Side-chain edits to a minibinder against a DUF6144 family protein

The target is a DUF6144 family protein from Eubacteriales.

Target sequence: MEHLQHWINNLMNSLESETEKELSNKIIENCGRVCAKECGATNEVKKIITSLNDHNDIDIILERMNLAGIGGGKLHRIDNHIYGIYETCYCPSRNLINNTSFCNCTKGWLKEVFEDILGKTIDVKLEQTIAQGDSMCKFQISY

Starting binder sequence: NPLEEFDSIEEFIEYVERELPEVENLTPRIRELLREGIELLRELEEKGDLGPITFYMISLLFQNIFIFKNQ

A model of the two together, with the target as the first chain:
């Protein structure tokens, strides 16, 4: 409800002003990681990898993720970068988090899904965001 | 997994009342906001307006604040 949204915004603003920026980002990123598990995305990716036996061909994994609509449906790889687009927000918490916190939640979601696939820590860059007034969210994963 | 799931709002409130005093790096403003959040959850549950997804997401937010502020 509106009161809940105001409460969440007040809490997020206080965390950002009274806590180191990196720590507040980690708090919201971890929420995004859990959302990836709860929405079923990580389980669907595990099913894809299991169906491929060795799950080593990232391009095949991305193709299957696109067919299932995981990660926006338009994932593609160029060298050590994976690119994607969200035309809408699919996160259950999108209505509870302000625009800045949404970006960090999305980063957490992507990190949880792709660090498991790639077997290492990744970097996520958001190149366009709906929260900043763009028509879509564009992201780049570097590994 | 350091994150807990709660079967009821009462169980979550008991958790918060136990853990909140132990978190050292919270300012009085953030502590007050977290207590206000507990009262809001009670109000929403009393009115039947607290859905399980909303409750879960708020419980995650509390727990993540507790975990990262204790580091």
């Amino acid at each position: 409800m509106e009161h809940l949204q105001h409460w969440i915004n007040n809490l997020m603003n206080s965390l950002e002003s009274e806590t180191e920026k990196e720590l507040s980002n980690k708090i919201i990123e971890n929420c995004g990681r859990v959302c990836a598990k709860e929405c079923g995305a990580t389980n669907e990716v595990k099913k894809i990898i299991t169906s491929l036996n060795d799950h080593n061909d990232i391009d095949i994994i991305l193709e299957r993720m696109n067919l299932a609509g995981i990660g926006g449906g338009k994932l593609h790889r160029i060298d050590n970068h994976i690119y994607g687009i969200y035309e809408t927000c699919y996160c259950p918490s999108r209505n509870l988090i302000n625009n800045t916190s949404f970006c960090n939640c999305t980063k957490g979601w992507l990190k949880e899904v792709f660090e498991d696939i790639l077997g290492k820590t990744i970097d996520v860059k958001l190149e366009q965001t709906i929260a900043q007034g763009d028509s879509m969210c564009k992201f780049q994963i570097s590994y | 997994n350091p994150l807990e799931e709660f079967d009821s709002i009462e169980e979550f409130i008991e958790y918060v009342e136990r853990e909140l005093p132990e978190v050292e790096n919270l300012t009085p403003r953030i502590r007050e906001l977290l207590r206000e959040g507990i009262e809001l959850l009670r109000e929403l549950e009393e009115k039947g307006d607290l859905g399980p997804i909303t409750f879960y997401m708020i419980s995650l937010l509390f727990q993540n604040i507790f975990i990262f502020k204790n580091q």

All structures here are computed, and every change in binding is a prediction rather than a measurement.

The first variant, M57W, is predicted to bind better than the starting design. Met57, in the binder's third helix, lies against the target's Cys35. The tryptophan instead meets Cys31, Pro92, Ser93 and Ile97, so it bridges a target helix and a stretch much later in the chain. A broad, rigid ring probably covers this largely nonpolar surface more fully than a thin methionine can. Nearby, the binder's Leu3 picks up target Val34 as Tyr56 lets go of it. M57W becomes part of the baseline.

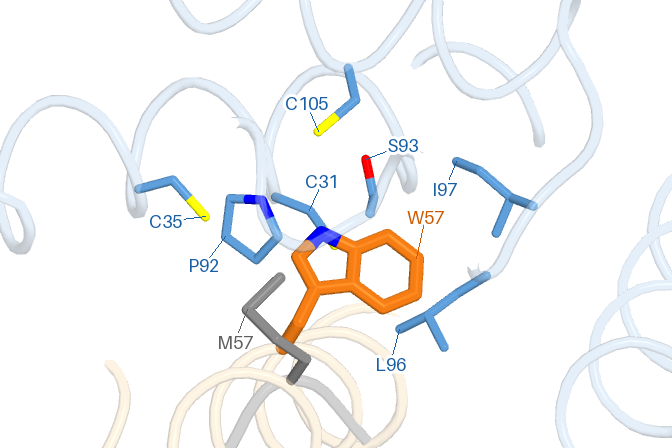
M57W, with the old side chain in gray, the new one in orange and target residues, including Cys31, Cys35, Pro92, Ser93 and Ile97, in blue. Only one of the repeated predictions is pictured each time, with dashes for its possible hydrogen bonds; the text follows the consensus of the predictions, so the two can differ.

With I30W, predicted affinity falls sharply. Ile30, in the binder's second helix, rests on the target's Ser14 and Leu15. The variant cannot be placed on the target with any confidence, so its contacts cannot be read. The indole may simply be too large for the space between the helices. Ile30 stays.

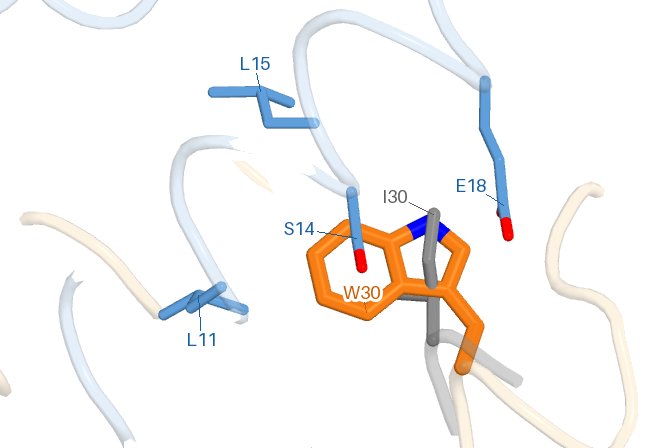
I30W, shown with target residues Leu11, Ser14, Leu15 and Glu18.

L40V is predicted to be beneficial. In the second helix, valine touches the same target residues as leucine did: His3, Leu4 and Trp7. The differences lie elsewhere, as the binder's Glu43 gains a hydrogen bond to His3, Arg29 reaches Glu18 and Trp57 reaches Ile8. One reading is that the shorter side chain lets the helix settle more comfortably against the target. The baseline now carries M57W+L40V.

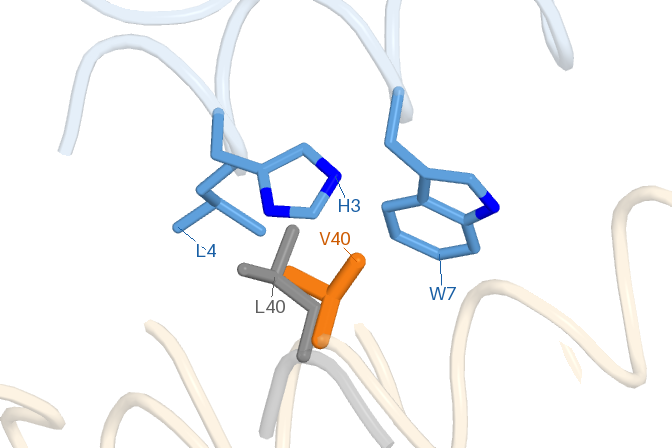
L40V, shown with target residues His3, Leu4 and Trp7.

For N64Q the predicted effect is neutral. Asn64, in the binder's third helix, hydrogen-bonds to the target's Asn30 and sits against both it and Cys31. Glutamine does the same with one more methylene. Small gains nearby, binder Trp57 on Pro92 and Leu60 on Cys31, make no evident difference, and the baseline keeps asparagine.

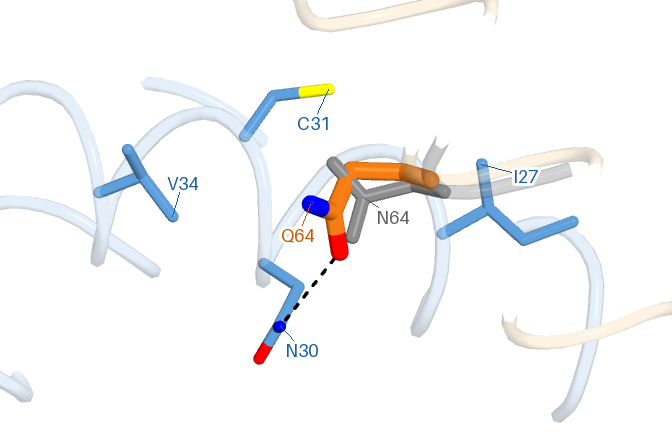
N64Q, shown with target residues Ile27, Asn30, Cys31 and Val34.

I30F is predicted to be harmless, though no improvement. Phenylalanine keeps the target's Ser14 and Leu15 and extends to Leu11 and Glu18. Meanwhile the binder's Arg29 loses Glu18, Ile65 loses Leu15 and Lys69 no longer lies against Thr19. The ring seems to fit at its neighbors' expense, which suggests that the trouble with tryptophan is size rather than aromaticity. The edit is not kept.

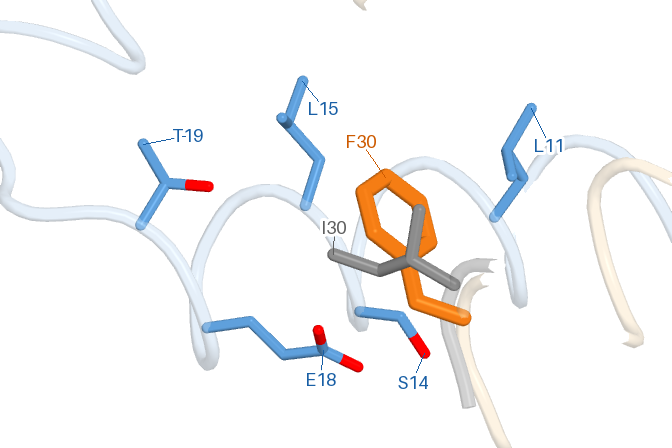
I30F, shown with target residues Leu11, Ser14, Leu15, Glu18 and Thr19.

E43R leaves predicted affinity about where it was. Glu43, in the binder's second helix, hydrogen-bonds to the target's His3, whereas arginine finds no lasting partner. That bond therefore seems to be worth little, as is common for polar contacts exposed to water, and it is unlikely to explain the L40V result by itself. The baseline is unchanged.

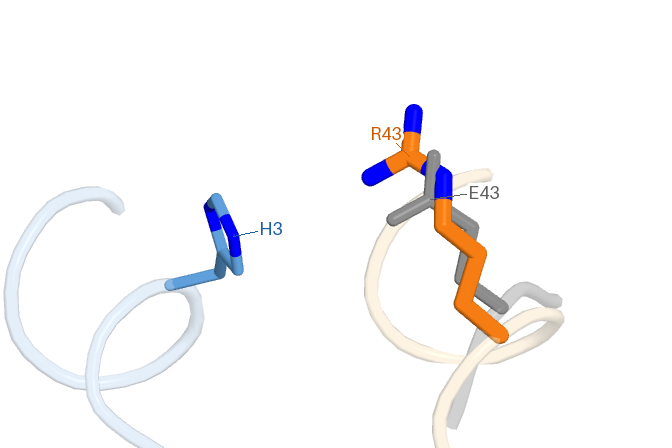
E43R, shown with target residue His3.

L34I is predicted to be neutral. Leu34 in the second helix touches the target's Leu11, and isoleucine, branching closer to the backbone, does not hold that contact. The binder's Lys69 gains Leu23 while Trp57 loses Ile8. Binder Leu33 also covers Leu11 in the baseline, which may be why the loss costs so little. Leucine stays.

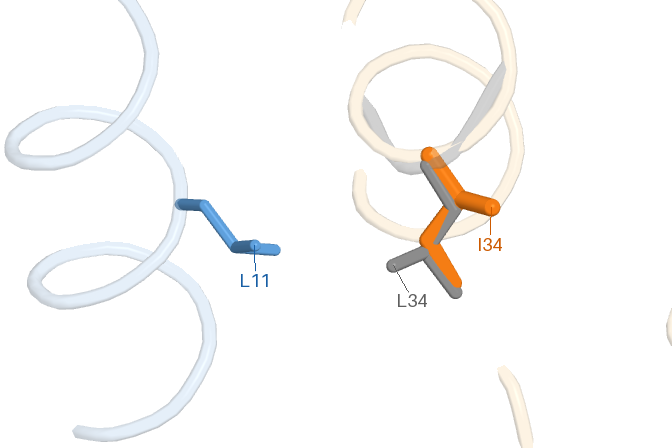
L34I, shown with target residue Leu11.

The predicted effect of L44K is positive. Leu44, in the binder's second helix, lies against the target's Leu4, and lysine preserves that contact, presumably through its aliphatic stem. No new salt bridge or hydrogen bond appears, and binder Trp57 loses Ile8, so the contacts do not explain the gain. A charged tip may suit a partly exposed position better, but that is conjecture. The baseline becomes M57W+L40V+L44K.

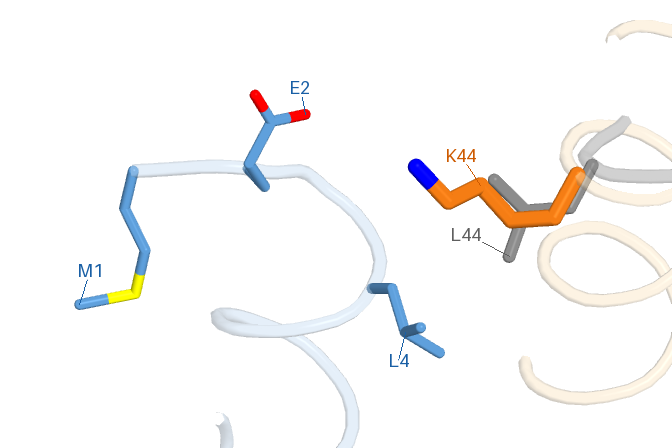
L44K, shown with target residues Met1, Glu2 and Leu4.

I53E makes no real difference to predicted binding. Ile53, in the binder's third helix, touches the target's Pro92, and so does glutamate. Since a charge can replace a hydrophobic group here without apparent penalty, the position is probably open to solvent. The edit is set aside.

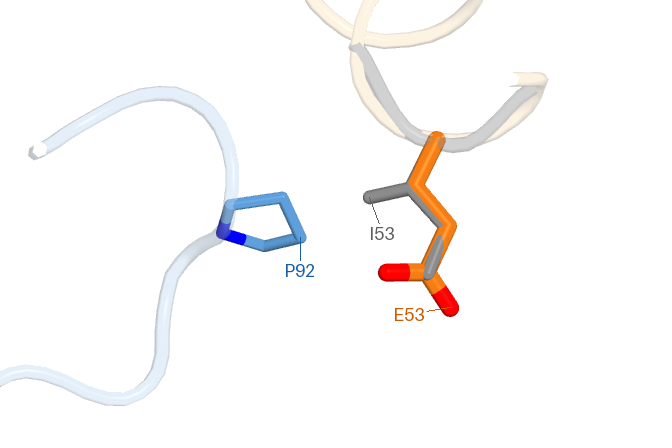
I53E, shown with target residue Pro92.

I58Y is predicted to be deleterious. Ile58 in the third helix rests on the target's Trp7, and tyrosine spreads further, to Leu4 and Ile8. Although the binder's Ile30 gains Glu18, Trp57 loses Ile97 and Lys69 no longer lies against Thr19. The larger ring may push its tryptophan neighbor out of place, or bring a hydroxyl into nonpolar surroundings. The baseline retains Ile58.

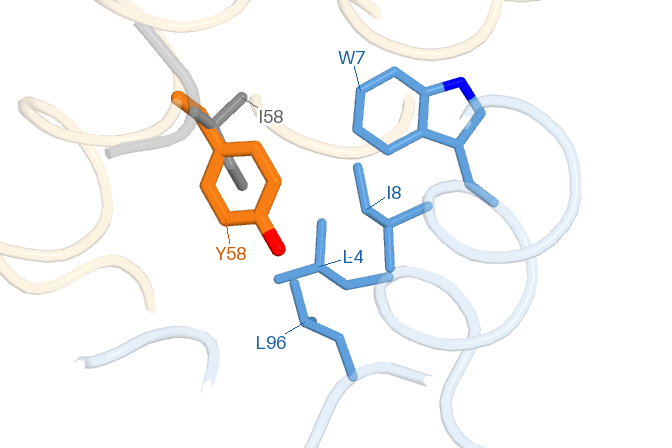
I58Y, shown with target residues Leu4, Trp7, Ile8 and Leu96.

Predicted binding is essentially unchanged by N25G. The position lies in the loop before the binder's second helix, and neither asparagine nor glycine has a consistent contact with the target. Any extra backbone freedom appears not to matter to the interface. Asn25 remains.

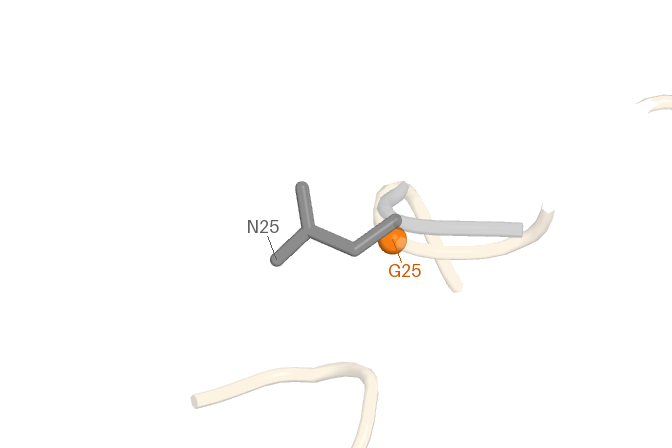
N25G, with no target residue near enough to be drawn.

F62Y is predicted to be neither helpful nor harmful. Both rings sit against the target's Trp7 from the binder's third helix, and the added hydroxyl makes no hydrogen bond to the target. The binder's Trp57 gains Met12 as Lys44 loses Leu4. The shared aromatic ring probably does the work, and phenylalanine is retained.

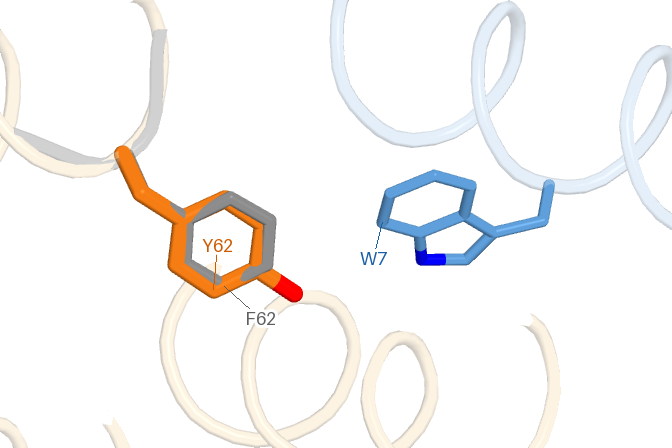
F62Y, shown with target residue Trp7.

E5K has a neutral predicted effect. Glu5, in the binder's N-terminal loop, lies close to the like charge of the target's Glu38, and lysine turns that pairing into a salt bridge. The chemistry looks attractive, but water screens surface charges and a loop can move, so perhaps neither the repulsion nor the attraction amounts to much. The edit is not carried forward.

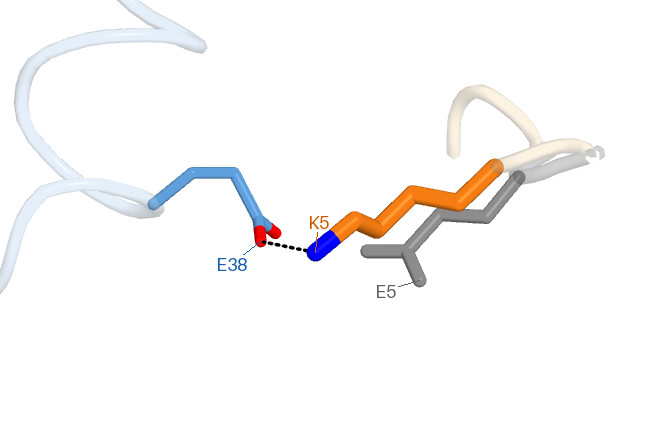
E5K, shown with target residue Glu38.

I30L is predicted to bind about as well as the baseline. Leucine covers the target's Ser14 and Leu15 just as isoleucine does, while the binder's Trp57 and Leu61 pick up Met12. Taken with the aromatic variants, this suggests a site that accepts several hydrophobic shapes up to about the size of phenylalanine. Ile30 is kept.

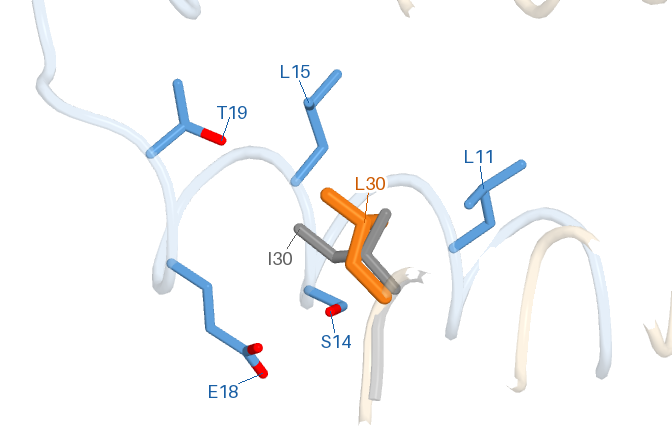
I30L, shown with target residues Leu11, Ser14, Leu15, Glu18 and Thr19.

With L61M, the binder is predicted to bind worse. In the baseline Leu61, in the third helix, touches the target's Cys31, and methionine keeps this and adds Ile28. The binder's Glu36 also gains a hydrogen bond to His3 and touches Trp7, and Ile65 gains Leu11. These additions do not account for a decline. Possibly a compact, branched leucine fills this nonpolar site better than a flexible chain does. Leu61 stays.

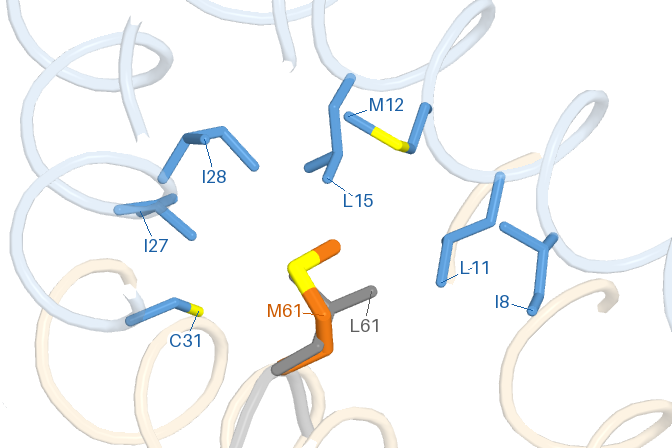
L61M, shown with target residues including Leu11, Met12, Ile28 and Cys31.

T27H is predicted to be neutral. From the loop leading into the binder's second helix, threonine both touches the target's Glu18 and hydrogen-bonds to it. Histidine does likewise, though binder Arg29 loses its contact with that glutamate. Either hydrogen-bond donor seems adequate, and the baseline keeps threonine.

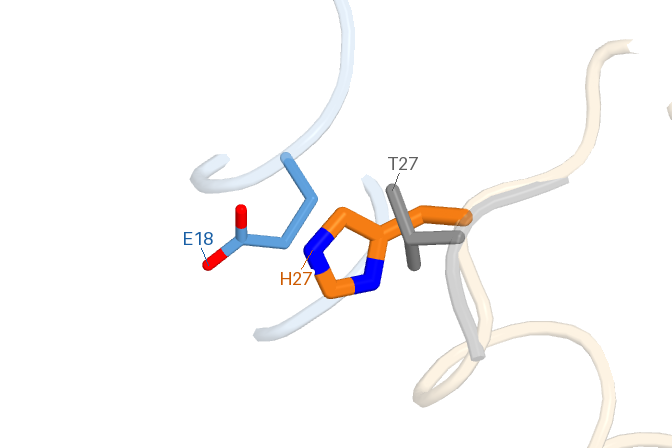
T27H, shown with target residue Glu18.

For N64Y, predicted affinity holds steady. Tyrosine gives up the hydrogen bond to the target's Asn30 but lies across Ile27, Asn30, Cys31 and Val34. The binder's Tyr56, Leu60 and Ile65 also gain Val34, Cys31 and Ile27, respectively. Broader packing may offset the lost bond, or the position may contribute little with any of the side chains tried. Asn64 remains.

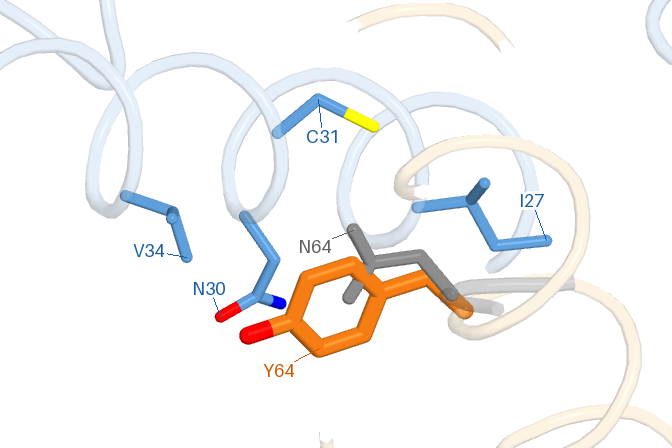
N64Y, shown with target residues Ile27, Asn30, Cys31 and Val34.

The best design overall is M57W+L40V+L44K. It is predicted to bind far better than the starting design, and its interface is modelled with confidence.

Final binder sequence: NPLEEFDSIEEFIEYVERELPEVENLTPRIRELLREGIEVLREKEEKGDLGPITFYWISLLFQNIFIFKNQ

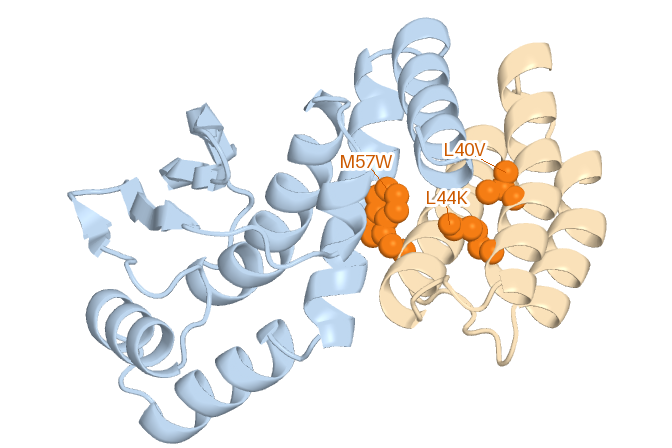
The whole final complex, with the target in pale blue, the binder in pale orange and the side chains that differ from the start as orange spheres.

For this target, the predictions favor a largely hydrophobic face built from the binder's second and third helices, with side-chain size matched to each site. Position 57 favors a large aromatic over methionine, and in the final model the tryptophan reaches the target's Ser93, Ile97, Phe102 and Cys105. Its neighbors favor compact aliphatic groups, Ile58 against Trp7 and Leu61 against Cys31. At the start of the target's first helix, the preference is for a small valine at binder position 40 and a lysine at 44. Position 30 takes isoleucine, leucine or phenylalanine against Ser14 and Leu15, and position 62 takes phenylalanine or tyrosine against Trp7.

Binder Leu33 on Asn10 and Leu11, Leu60 on Val34, Ile65 on Leu15 and Phe68 on Leu23, Lys26, Ile27 and Asn30 extend that face, though their preferences are untested. The polar contacts examined look more forgiving: binder position 27 accepts either donor to Glu18, the hydrogen bonds from 43 and 64 can be given up, and a salt bridge from 5 to Glu38 brings no predicted gain. The predictions argue against tryptophan at 30 above all, and also against tyrosine at 58 and methionine at 61. Those last two both touch more of the target yet lower predicted affinity, so the models appear to favor a good fit over wider contact.